The target is an Arc family DNA-binding protein from Enterobacterales, and the sequence used here may be a single domain of it. The binder is a 68-residue minibinder. All structures and all binding results described here were computed by a model; none was measured in a laboratory.

Target sequence: MAEKQVKDYEKFVVRFPDGMRDAIAERAKANGRSMNSEIVQILQDAIDEANREHEDAKLKAQFMENRKDLPPSYQEALAAFDSRVAKLIEEATKMAMTQAGLELSQKIEEISKKKPT

Starting design: MSIAKVALKAFEPYLKFLDPEERKALEEELKESLRKAPPENHESVIKRVLQKMASIGAEEILSAVESQ

Computed backbone of the complex, before any changes:
């Protein structure tokens, strides 16, 4: 069976804010894909992540249901644990995003040192 | 060091509550989700997976207490 081509996909007209079309085109070029294929990939990845978020929310709801039968002192201890964990998650996330920024800056400097061509 | 490794190192005190095999699987989930996600989604992916690890770890502790 022949592979379905992009032109044969279902169609919907999208209007982009200023600059977004060019930004997507640059990303597609860097990834070696057509602009349409890049958009489809972005949407597919977003759908996949949303599905993971949904499954994780279901798991969390199950854990919360499991906690309903615990003694009040256990429920209070778990709430305190959750509060401490939330703080560390914010800190760990901030450290990771700061490192990502540092790595980008280093990459830009390395590119600036290479001969222009 | 990847942003996944930085996040996991910072979260290390809470990773020890996880079963080792499950911890490894969740660490790989973080790395794969970040690889697929555009940079603007990295923050939310990190928070989601770290929260999942913490929730599973808490459930494992509760299960161990109940089995005593």
């Amino acid at each position: 069976m022949a592979e379905k081509q992009v032109k044969d996909y279902e169609k919907f007209v999208v209007r982009f804010p200023d600059g977004m079309r060019d930004a997507i085109a640059e990303r597609a070029k860097a990834n070696g894909r057509s602009m349409n294929s890049e958009i489809v990939q972005i949407l597919q990845d977003a759908i996949d992540e949303a599905n993971r978020e949904h499954e994780d929310a279901k798991l969390k709801a199950q854990f919360m249901e499991n906690r309903k039968d615990l003694p009040p002192s256990y429920q209070e201890a778990l709430a305190a644990f959750d509060s401490r964990v939330a703080k560390l998650i914010e800190e760990a996330t901030k450290m990771a995003m700061t490192q990502a920024g540092l790595e980008l800056s280093q990459k830009i400097e390395e590119i600036s040192k290479k001969k222009p061509t | 060091m990847s942003i996944a490794k930085v996040a996991l190192k910072a979260f290390e005190p809470y990773l020890k509550f996880l079963d080792p095999e499950e911890r490894k699987a969740l660490e790989e989930e973080l790395k794969e989700s970040l690889r697929k996600a555009p940079p603007e989604n990295h923050e939310s992916v990190i928070k989601r997976v770290l929260q999942k690890m913490a929730s599973i770890g808490a459930e494992e502790i509760l299960s161990a207490v109940e089995s005593q």

The starting design was modelled as three helices, with the first and third doing most of the work against the target's helices. Along helix 1, binder residues I3, V6 and A10 ran beside target A92, M95, A96, Q99 and A100, while F11 and Y14 sat among target F81, V85, L88 and I89. Helix 3 crossed two kinds of surface. Its K47, R48 and K52 paired with the acidic target residues E90, E49 and D56, and its L50, Q51, A54, I56, A58 and L62 lay against a mostly greasy strip running from I89 through V85, F81 and F63 to L70. Binder E59, also on helix 3, formed a salt bridge with target R67. Helix 2 contributed mainly E29, which paired with target R52 but lay close to the like-charged D56. This design was the first baseline.

The first mutant carried A7F/A10W/F11I/S33D. In the baseline, A10 rested on target A92 and M95, F11 filled a space beside V85, L88 and I89, and A7 and S33 made only light contact, with A92/A96 and E49/R52 respectively. The mutant ranked far lower, and the baseline stood. The model could not place it with confidence, so there are no new contacts to read. Two small alanines had become large aromatics on a closely packed helix, and crowding is a likely cause, though the four mutations were not separated.

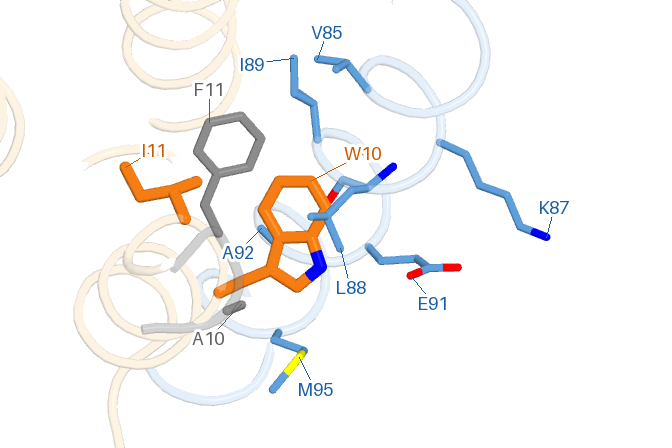
F11I and A10W beside target V85, L88, I89, A92 and M95, with the old side chains in gray, the new ones in orange and the target's residues in blue. In every panel, a dashed line is a polar contact in that particular model; the text follows the consensus of the predictions, so the two can differ.

Next came A10I/L50V/I56Y/E59N. Besides A10 on target A92 and M95, this set involved L50, which touched I89; I56, which sat against L59 and F63; and E59, which touched F63 and paired with R67. A large predicted loss followed, and the baseline was kept. Again no reliable placement emerged. E59N removed the charge that had faced R67, and I56Y put a bulkier, more polar ring in a greasy spot; either may have contributed.

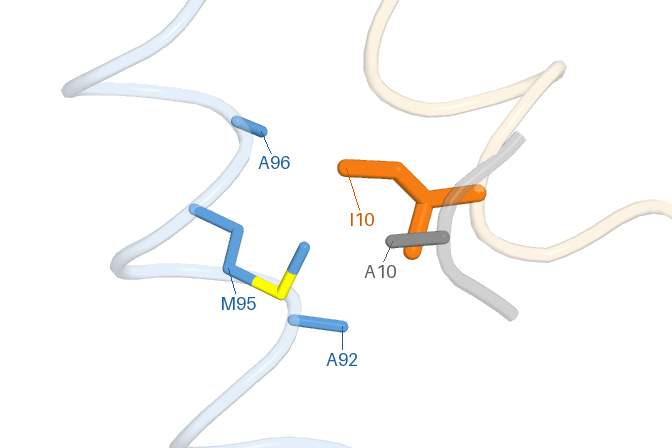
A10I on helix 1 of the binder, near target A92, M95 and A96.

The H42Q/L50F/I56D/E59R mutant also changed helix 3 only. Binder H42 touched target M97, and L50, I56 and E59 held the contacts already described. By the score this mutant was far inferior to the baseline, which did not change. Its position on the target was left unresolved. The plainest suspects are a charged aspartate placed against target L59 and F63, and an arginine set opposite the like-charged R67.

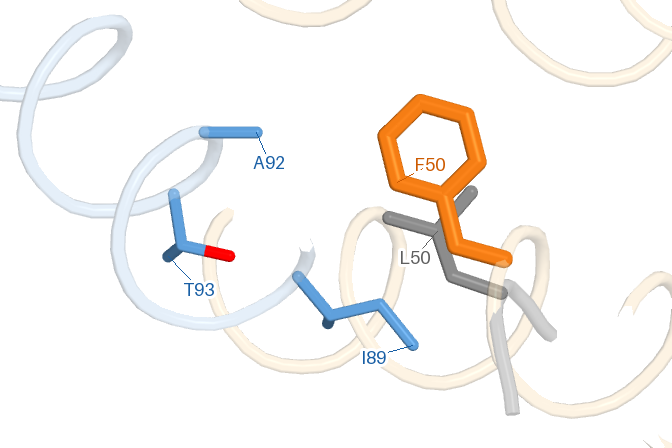
L50F on helix 3 of the binder, near target I89, A92 and T93.

In the V6T/A10V/K52H/E59Q mutant, V6 began against target M95, A96 and Q99, A10 against A92 and M95, K52 in a salt bridge with D56 and in contact with L59, and E59 in its pairing with R67. Binding was predicted to diminish severely, so none of the four was adopted. This time the pose was clear. T6 kept all of V6's contacts, and V10 added E91 to its own. H52 held D56 by a hydrogen bond only, Q59 had loose contacts and no salt bridge, E29 moved off R52, and K47 lost I89. Weaker charge pairing on helix 3 fits the drop better than anything on helix 1, but this remains an inference.

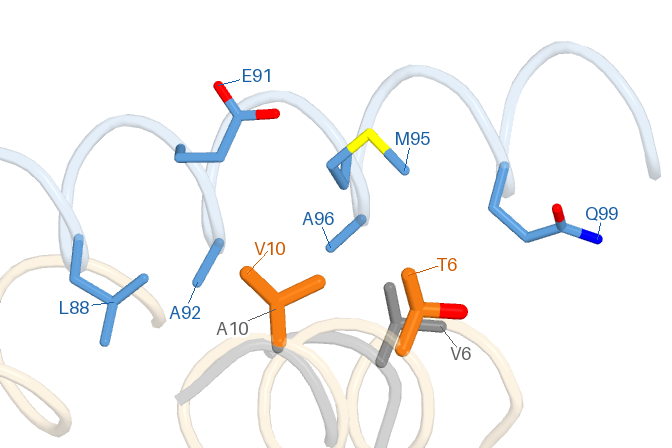
V6T and A10V on helix 1 of the binder, near target A92, M95, A96 and Q99.

M1S/E29R/E43D/Q51N came next. M1 lay loosely near target Q99 and E103, E29 paired with R52 while crowding D56, E43 touched T93 and M97, and Q51 touched I89. The mutant ranked far below the baseline, which was retained, and the model gave no trustworthy pose. E29R would have eased the clash with D56 but set like charges together at R52, which may have cost more than it gained.

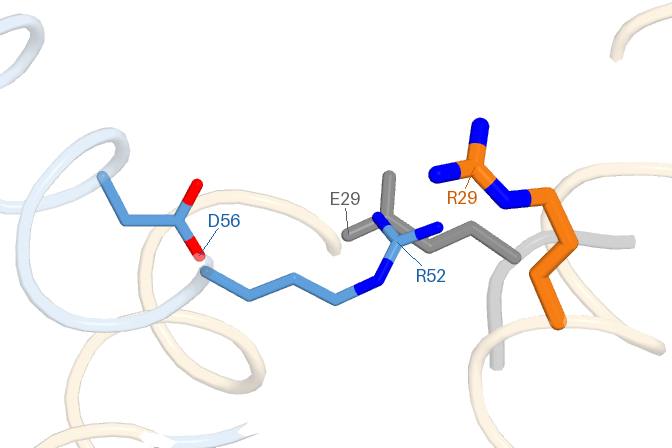
E29R on helix 2 of the binder, between target R52 and D56.

A smaller set, L50F/E59D, altered only the residue on target I89 and the one paired with R67. The predicted loss was large, and both positions stayed as they were. No dependable arrangement was found. Phenylalanine is bulkier than leucine, and aspartate is shorter than glutamate even though it keeps the charge, so either a poor fit or a shortened reach could be to blame.

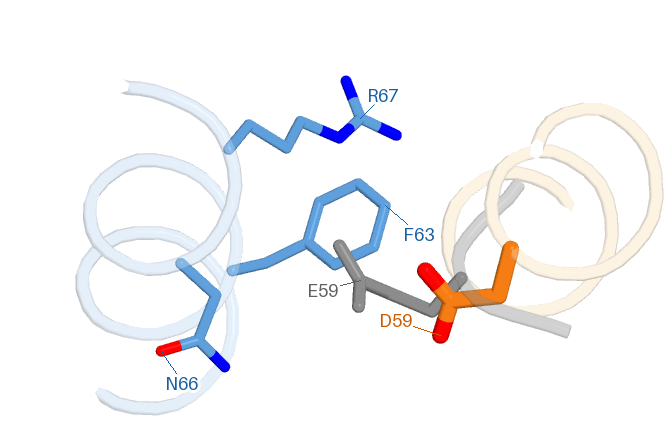
E59D on helix 3 of the binder, near target F63, N66 and R67.

The L62P/V65T mutant worked near the end of helix 3, where L62 sat on target L70 and L78 and V65 lay lightly against Y74. It was far inferior by the score and was set aside, again without a pose that could be relied on. Proline fits poorly within a helix, so L62P probably disturbed the helix itself as well as its grip on the target.

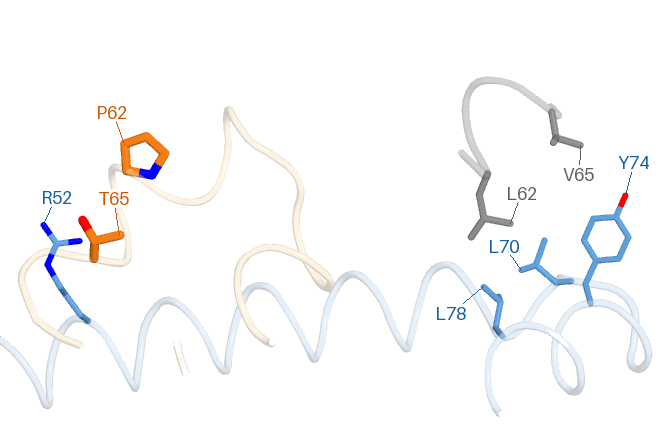
L62P and V65T near the end of the binder's helix 3, by target L70, Y74 and L78.

The next mutant was I3L/Y14F/I46F/S55W. I3 touched target A96 and A100, Y14 lay among F81, V85 and L88, I46 met T93, and S55 met F63. The result ranked far lower than the baseline, which went forward unchanged. Many contacts had nonetheless survived or grown: F14 kept all three of Y14's partners, F46 reached A92, T93 and A96, and W55 spread over D56, K60 and F63. In exchange, I56 lost F63 and E59 lost its salt bridge with R67. The bulk of W55 may have pushed its neighbors aside, but the contacts do not fully explain so large a drop.

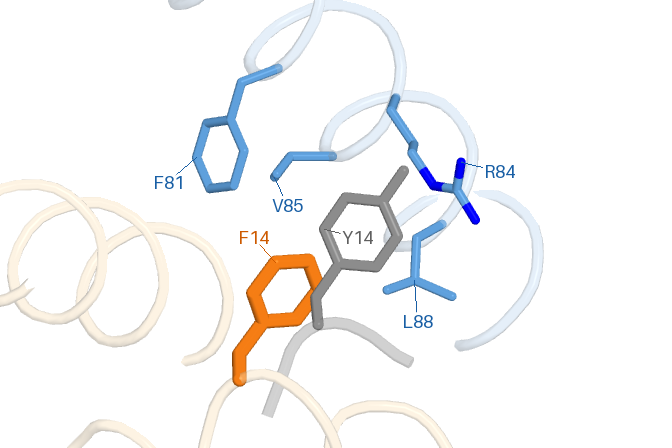
Y14F on helix 1 of the binder, among target F81, V85 and L88.

With V6I/Y14I/V45S/E66Y, two helix 1 contact residues changed together with V45, which lay loosely near target E49, and E66, which lay loosely near L70. The mutant was predicted to bind about as well as the baseline, and the baseline was kept. I6 held the same contacts as V6, while I14 lost V85 but kept F81 and L88. Y66 settled against L70 and Y74. On the other side, F11 lost V85, and R48 lost its salt bridge with E49 and its packing against D56. Gains and losses seem to have roughly offset each other.

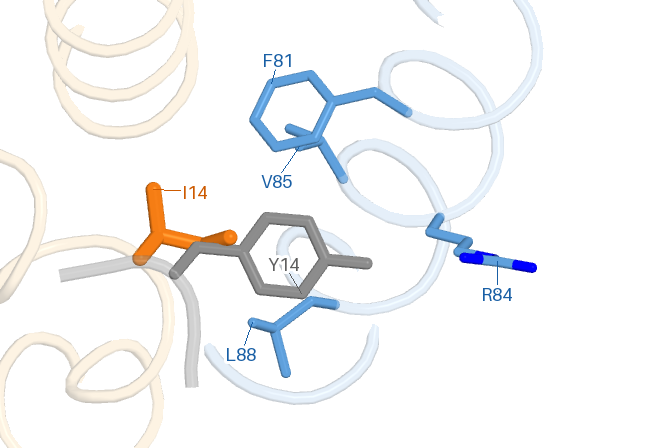
Y14I on helix 1 of the binder, among target F81, V85 and L88.

M1Q/F11Y/V45A/L50F changed F11, the ring beside target V85, L88 and I89, and L50, which touched I89, along with two residues in light contact, M1 and V45. A heavy predicted loss resulted, and the baseline remained in place. The model did not settle on a pose. F11Y added a polar hydroxyl in a greasy pocket and L50F added bulk close by, and the two cannot be told apart here.

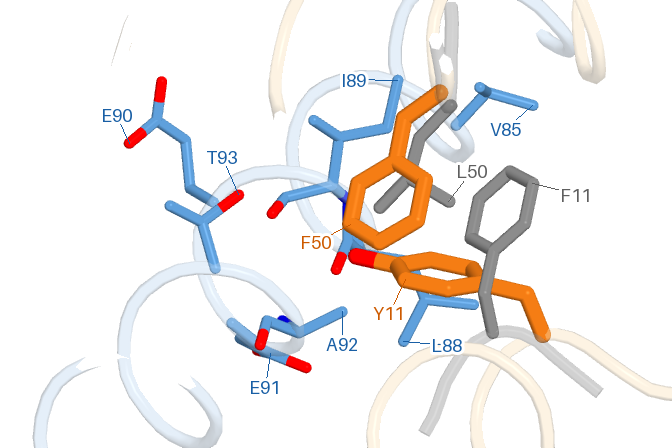
F11Y and L50F, near target V85, L88, I89, A92 and T93.

The K36Y/L50M mutant paired a helix 2 residue lying lightly near target D45 with the L50 position on I89. It was predicted to bind far more weakly than the baseline, and neither mutation was carried forward. Here the pose was clear and, on its face, sound: Y36 lay against D45 and formed a hydrogen bond with target R33, and M50 kept I89. E59 lost its salt bridge with R67. Removing the lysine's positive charge near D45 may have hurt, but the visible contacts do not account for the size of the loss.

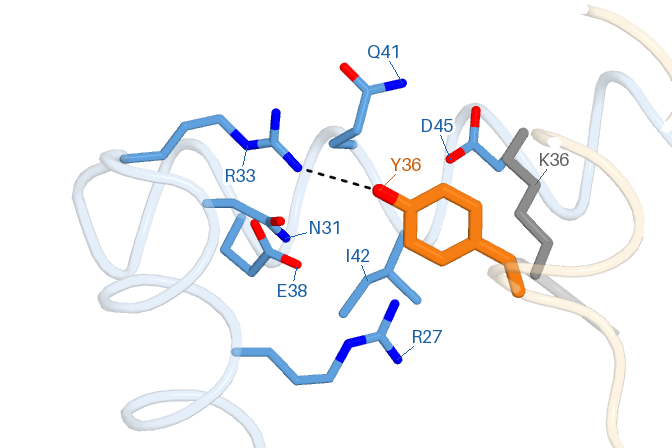
K36Y on helix 2 of the binder, near target R33 and D45.

N41R/S55I followed. N41 had no steady contact with the target, and S55 touched only target F63. This mutant ranked higher, and both mutations were carried into the new baseline. I55 covered K60 as well as F63, and R41 came loosely near the acidic E49. E29 lost its contact with R52 and I56 lost F63, so the gain was not free. A larger greasy side chain beside F63 and a positive charge near acidic residues both suit this surface, though their shares were not separated.

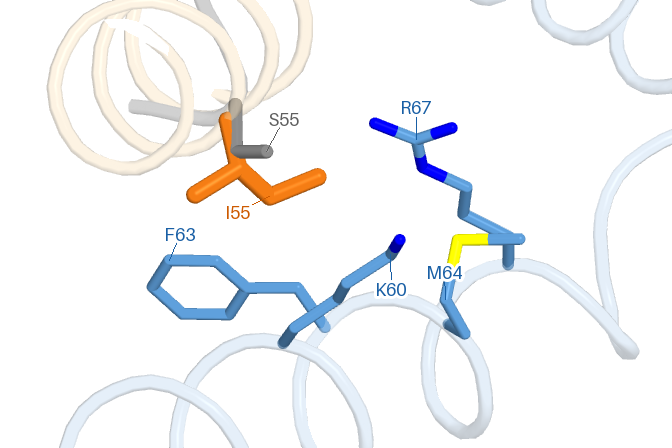
S55I on helix 3 of the binder, near target K60 and F63.

On this new baseline, I3A/A58M/E59T/E60N was built. I3 now touched only target A100, A58 touched F81, E59 touched F63 and paired with R67, and E60 had no steady contact. The mutant was superior by the score, and all four mutations entered the baseline. M58 spanned F63, L78 and F81, A3 moved onto A96, I55 added L59, and the backbone of M1 formed a hydrogen bond with Q99. T59 gave up the salt bridge and only brushed F63, while F11 lost V85 and I56 lost L59. The longer, flexible methionine among greasy and aromatic residues is the likeliest source of the gain, but the set was tested only as a whole.

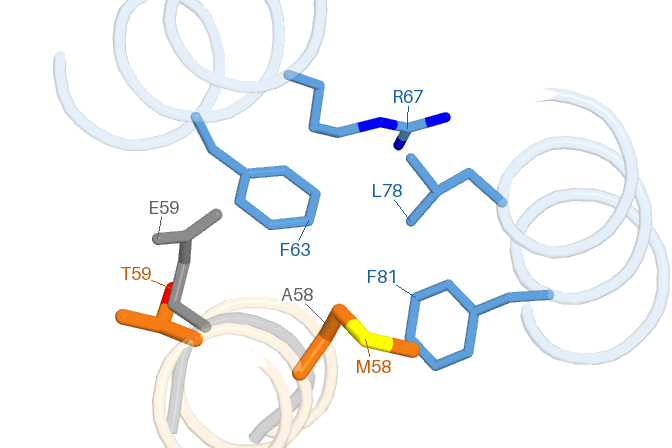
A58M and E59T on helix 3 of the binder, near target F63, R67, L78 and F81.

The E29N/R41E/L50I/K52T mutant touched several charged positions. E29 sat close to the like-charged target D56, R41 now paired with E53, L50 lay on I89, and K52 paired with D56 and touched L59. It ranked far lower, the baseline stood, and its pose was too uncertain to interpret. R41E turned an attraction to E53 into a likely repulsion, and K52T removed the positive charge facing D56.

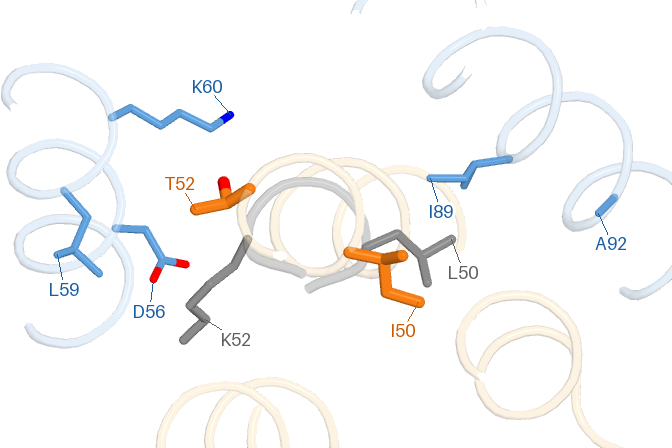
K52T and L50I on helix 3 of the binder, near target D56, L59 and I89.

F11V/Y14W/L50R/A54W reworked the greasy center. F11 touched target L88 and I89, Y14 touched F81, V85 and L88, L50 touched I89, and A54 lay against V85. The predicted loss was again large, so the baseline kept its original residues there. No credible placement came out. A54W forced a very large ring into an alanine's space, and L50R set a charge against I89; both are plausible causes.

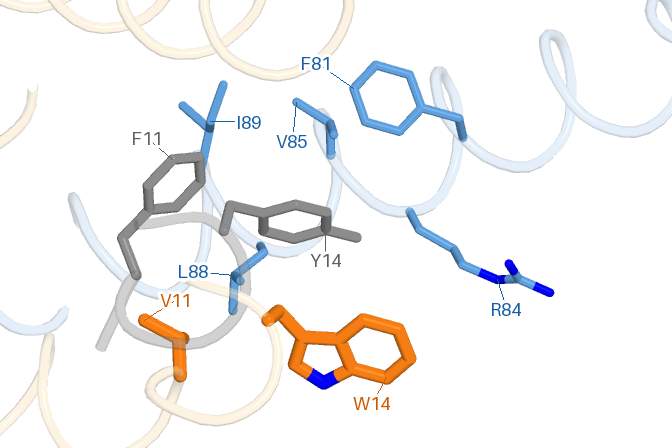
Y14W and F11V on helix 1 of the binder, among target F81, V85, L88 and I89.

Another helix 3 set, K47L/L50I/I55Q/M58V, altered K47, which paired with target E90 and touched I89 and T93; L50 on I89; I55 on L59, K60 and F63; and M58 on F63, L78 and F81. Binding was predicted to fall sharply, and all four were dropped, with no firm pose to inspect. The set removed a positive charge facing E90, put a polar group beside F63 and shortened the side chain at 58, any of which could weaken the interface.

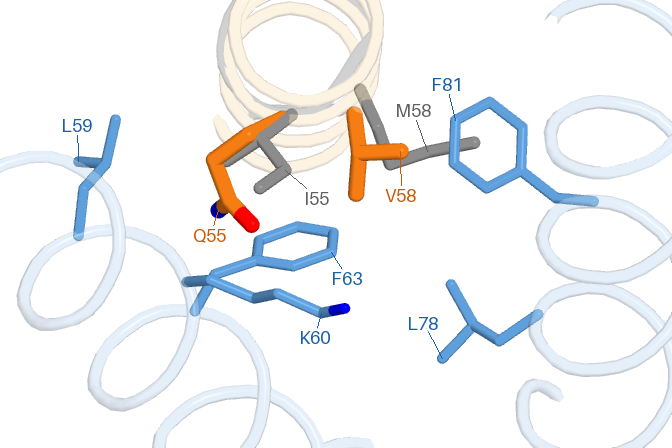
M58V and I55Q on helix 3 of the binder, near target L59, K60, F63, L78 and F81.

K36E/E43Q was a pair. K36 lay against target D45 with the like-charged R52 close by, and E43 touched T93 and M97. The mutant was inferior by the score, by a clear but smaller margin than many others, and the baseline held. E36 formed a salt bridge with R52, and V65 picked up Y74, but Q43 lost M97. The new salt bridge evidently did not pay for the rest; a negative charge near D45 is one possible cost.

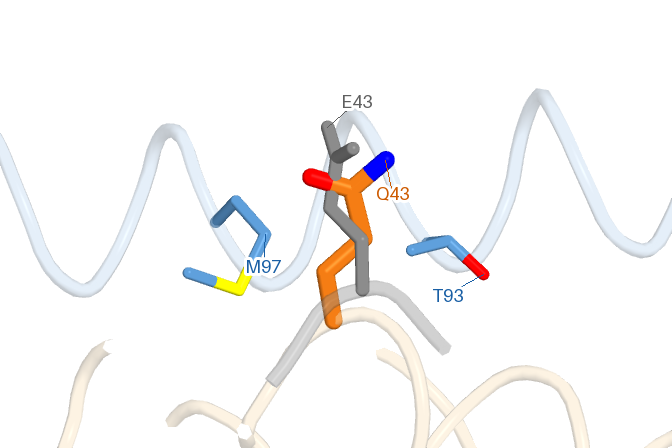
E43Q on helix 3 of the binder, near target T93 and M97.

In V6Q/A7V/P13V/R48D, V6 touched target M95, A96 and Q99, A7 and P13 made light contact with A92/A96 and L88, and R48 paired with E49 and D56 while also lying against R52 and E53. The mutant fell far below the baseline, which was unchanged, and its pose was not resolved. R48D placed a negative charge in the middle of an acidic patch, where repulsion is the expected result.

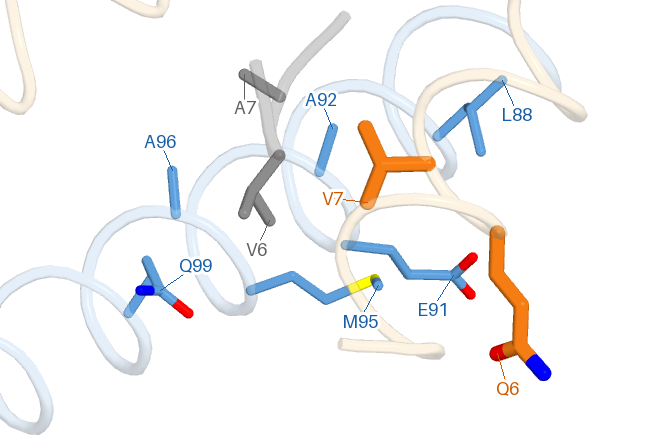
V6Q and A7V on helix 1 of the binder, near target A92, M95, A96 and Q99.

Y14M/K47T/R48Y/I55R changed Y14 among target F81, V85 and L88, K47 at E90, R48 at E49 and D56, and I55 on L59, K60 and F63. A large predicted loss left the baseline as it was. The pose was clear. M14 kept only V85, T47 lost the salt bridge and made just light contact with I89 and T93, and Y48 touched R52, E55 and D56 without any salt bridge. R55 did pair with D56 but lost F63. F11 gained A92 and I61 gained F81, while K36 lost D45 and E43 lost T93. One new charge pair probably could not replace those lost at 47 and 48.

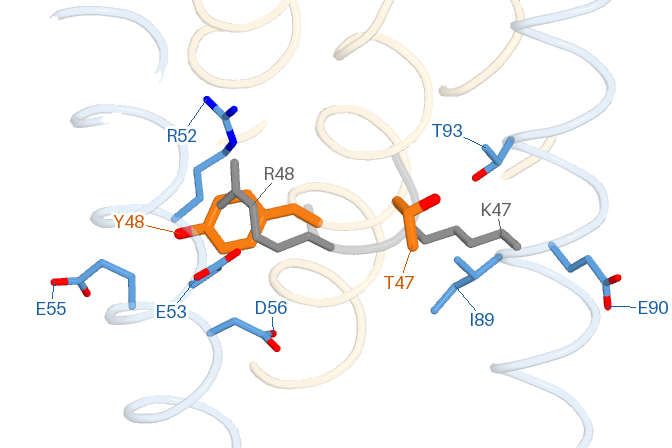
R48Y and K47T on helix 3 of the binder, near target R52, E53, D56, I89, E90 and T93.

The best design overall was therefore the baseline set by I3A/A58M/E59T/E60N on top of N41R/S55I. It differs from the start at those six positions and is predicted to bind better than the start did.

Final design: MSAAKVALKAFEPYLKFLDPEERKALEEELKESLRKAPPERHESVIKRVLQKMAIIGMTNILSAVESQ

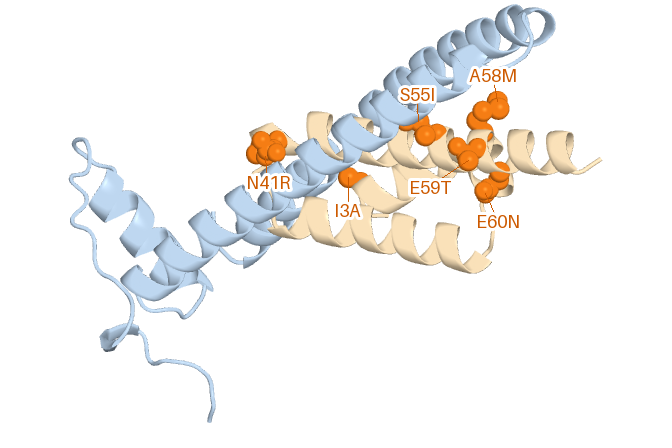
The whole final complex, with the target in pale blue, the binder in pale orange and the side chains that differ from the start shown as orange spheres.

For this target, the predictions favor a binder whose first and third helices share the load, with greasy side chains along one strip and positive ones along another. The greasy strip runs over target F63, L78, F81, V85, L88 and I89. Binder positions 55 and 58 serve its F63 end, where isoleucine and methionine arrived with the two gains; tryptophan, glutamine and arginine at 55, and valine at 58, appeared only in losing sets. F11, Y14 and L50 hold the middle. Every replacement tried at F11 and L50 came with a large loss, always in company, so keeping them is the cautious choice rather than a proven need. Position 14 looks more tolerant, since isoleucine there appeared in a mutant that ranked about level. A10 and A54 sit close to the target, and larger residues at either came only with losses, so small is the safer choice. V6 can probably become isoleucine, again judging from that level mutant.

The positive side chains belong opposite target E49, E53, D56 and E90. K47, R48 and K52 fill that role, and no set that removed one of them held its rank. R41 joined them in a mutant that gained. Acidic residues at 41 or 48 are best avoided, and a lysine at 36, near D45, also seems worth keeping. The salt bridge from position 59 to R67 looks dispensable: several sets that lost it fell, yet the final design does without it. The predictions also warn against proline within helix 3, and against trusting a new contact by itself, because several mutants gained contacts and still ranked lower. Since most mutations were tested in groups, single changes at 50, 55, 58 and 59 would teach the most next.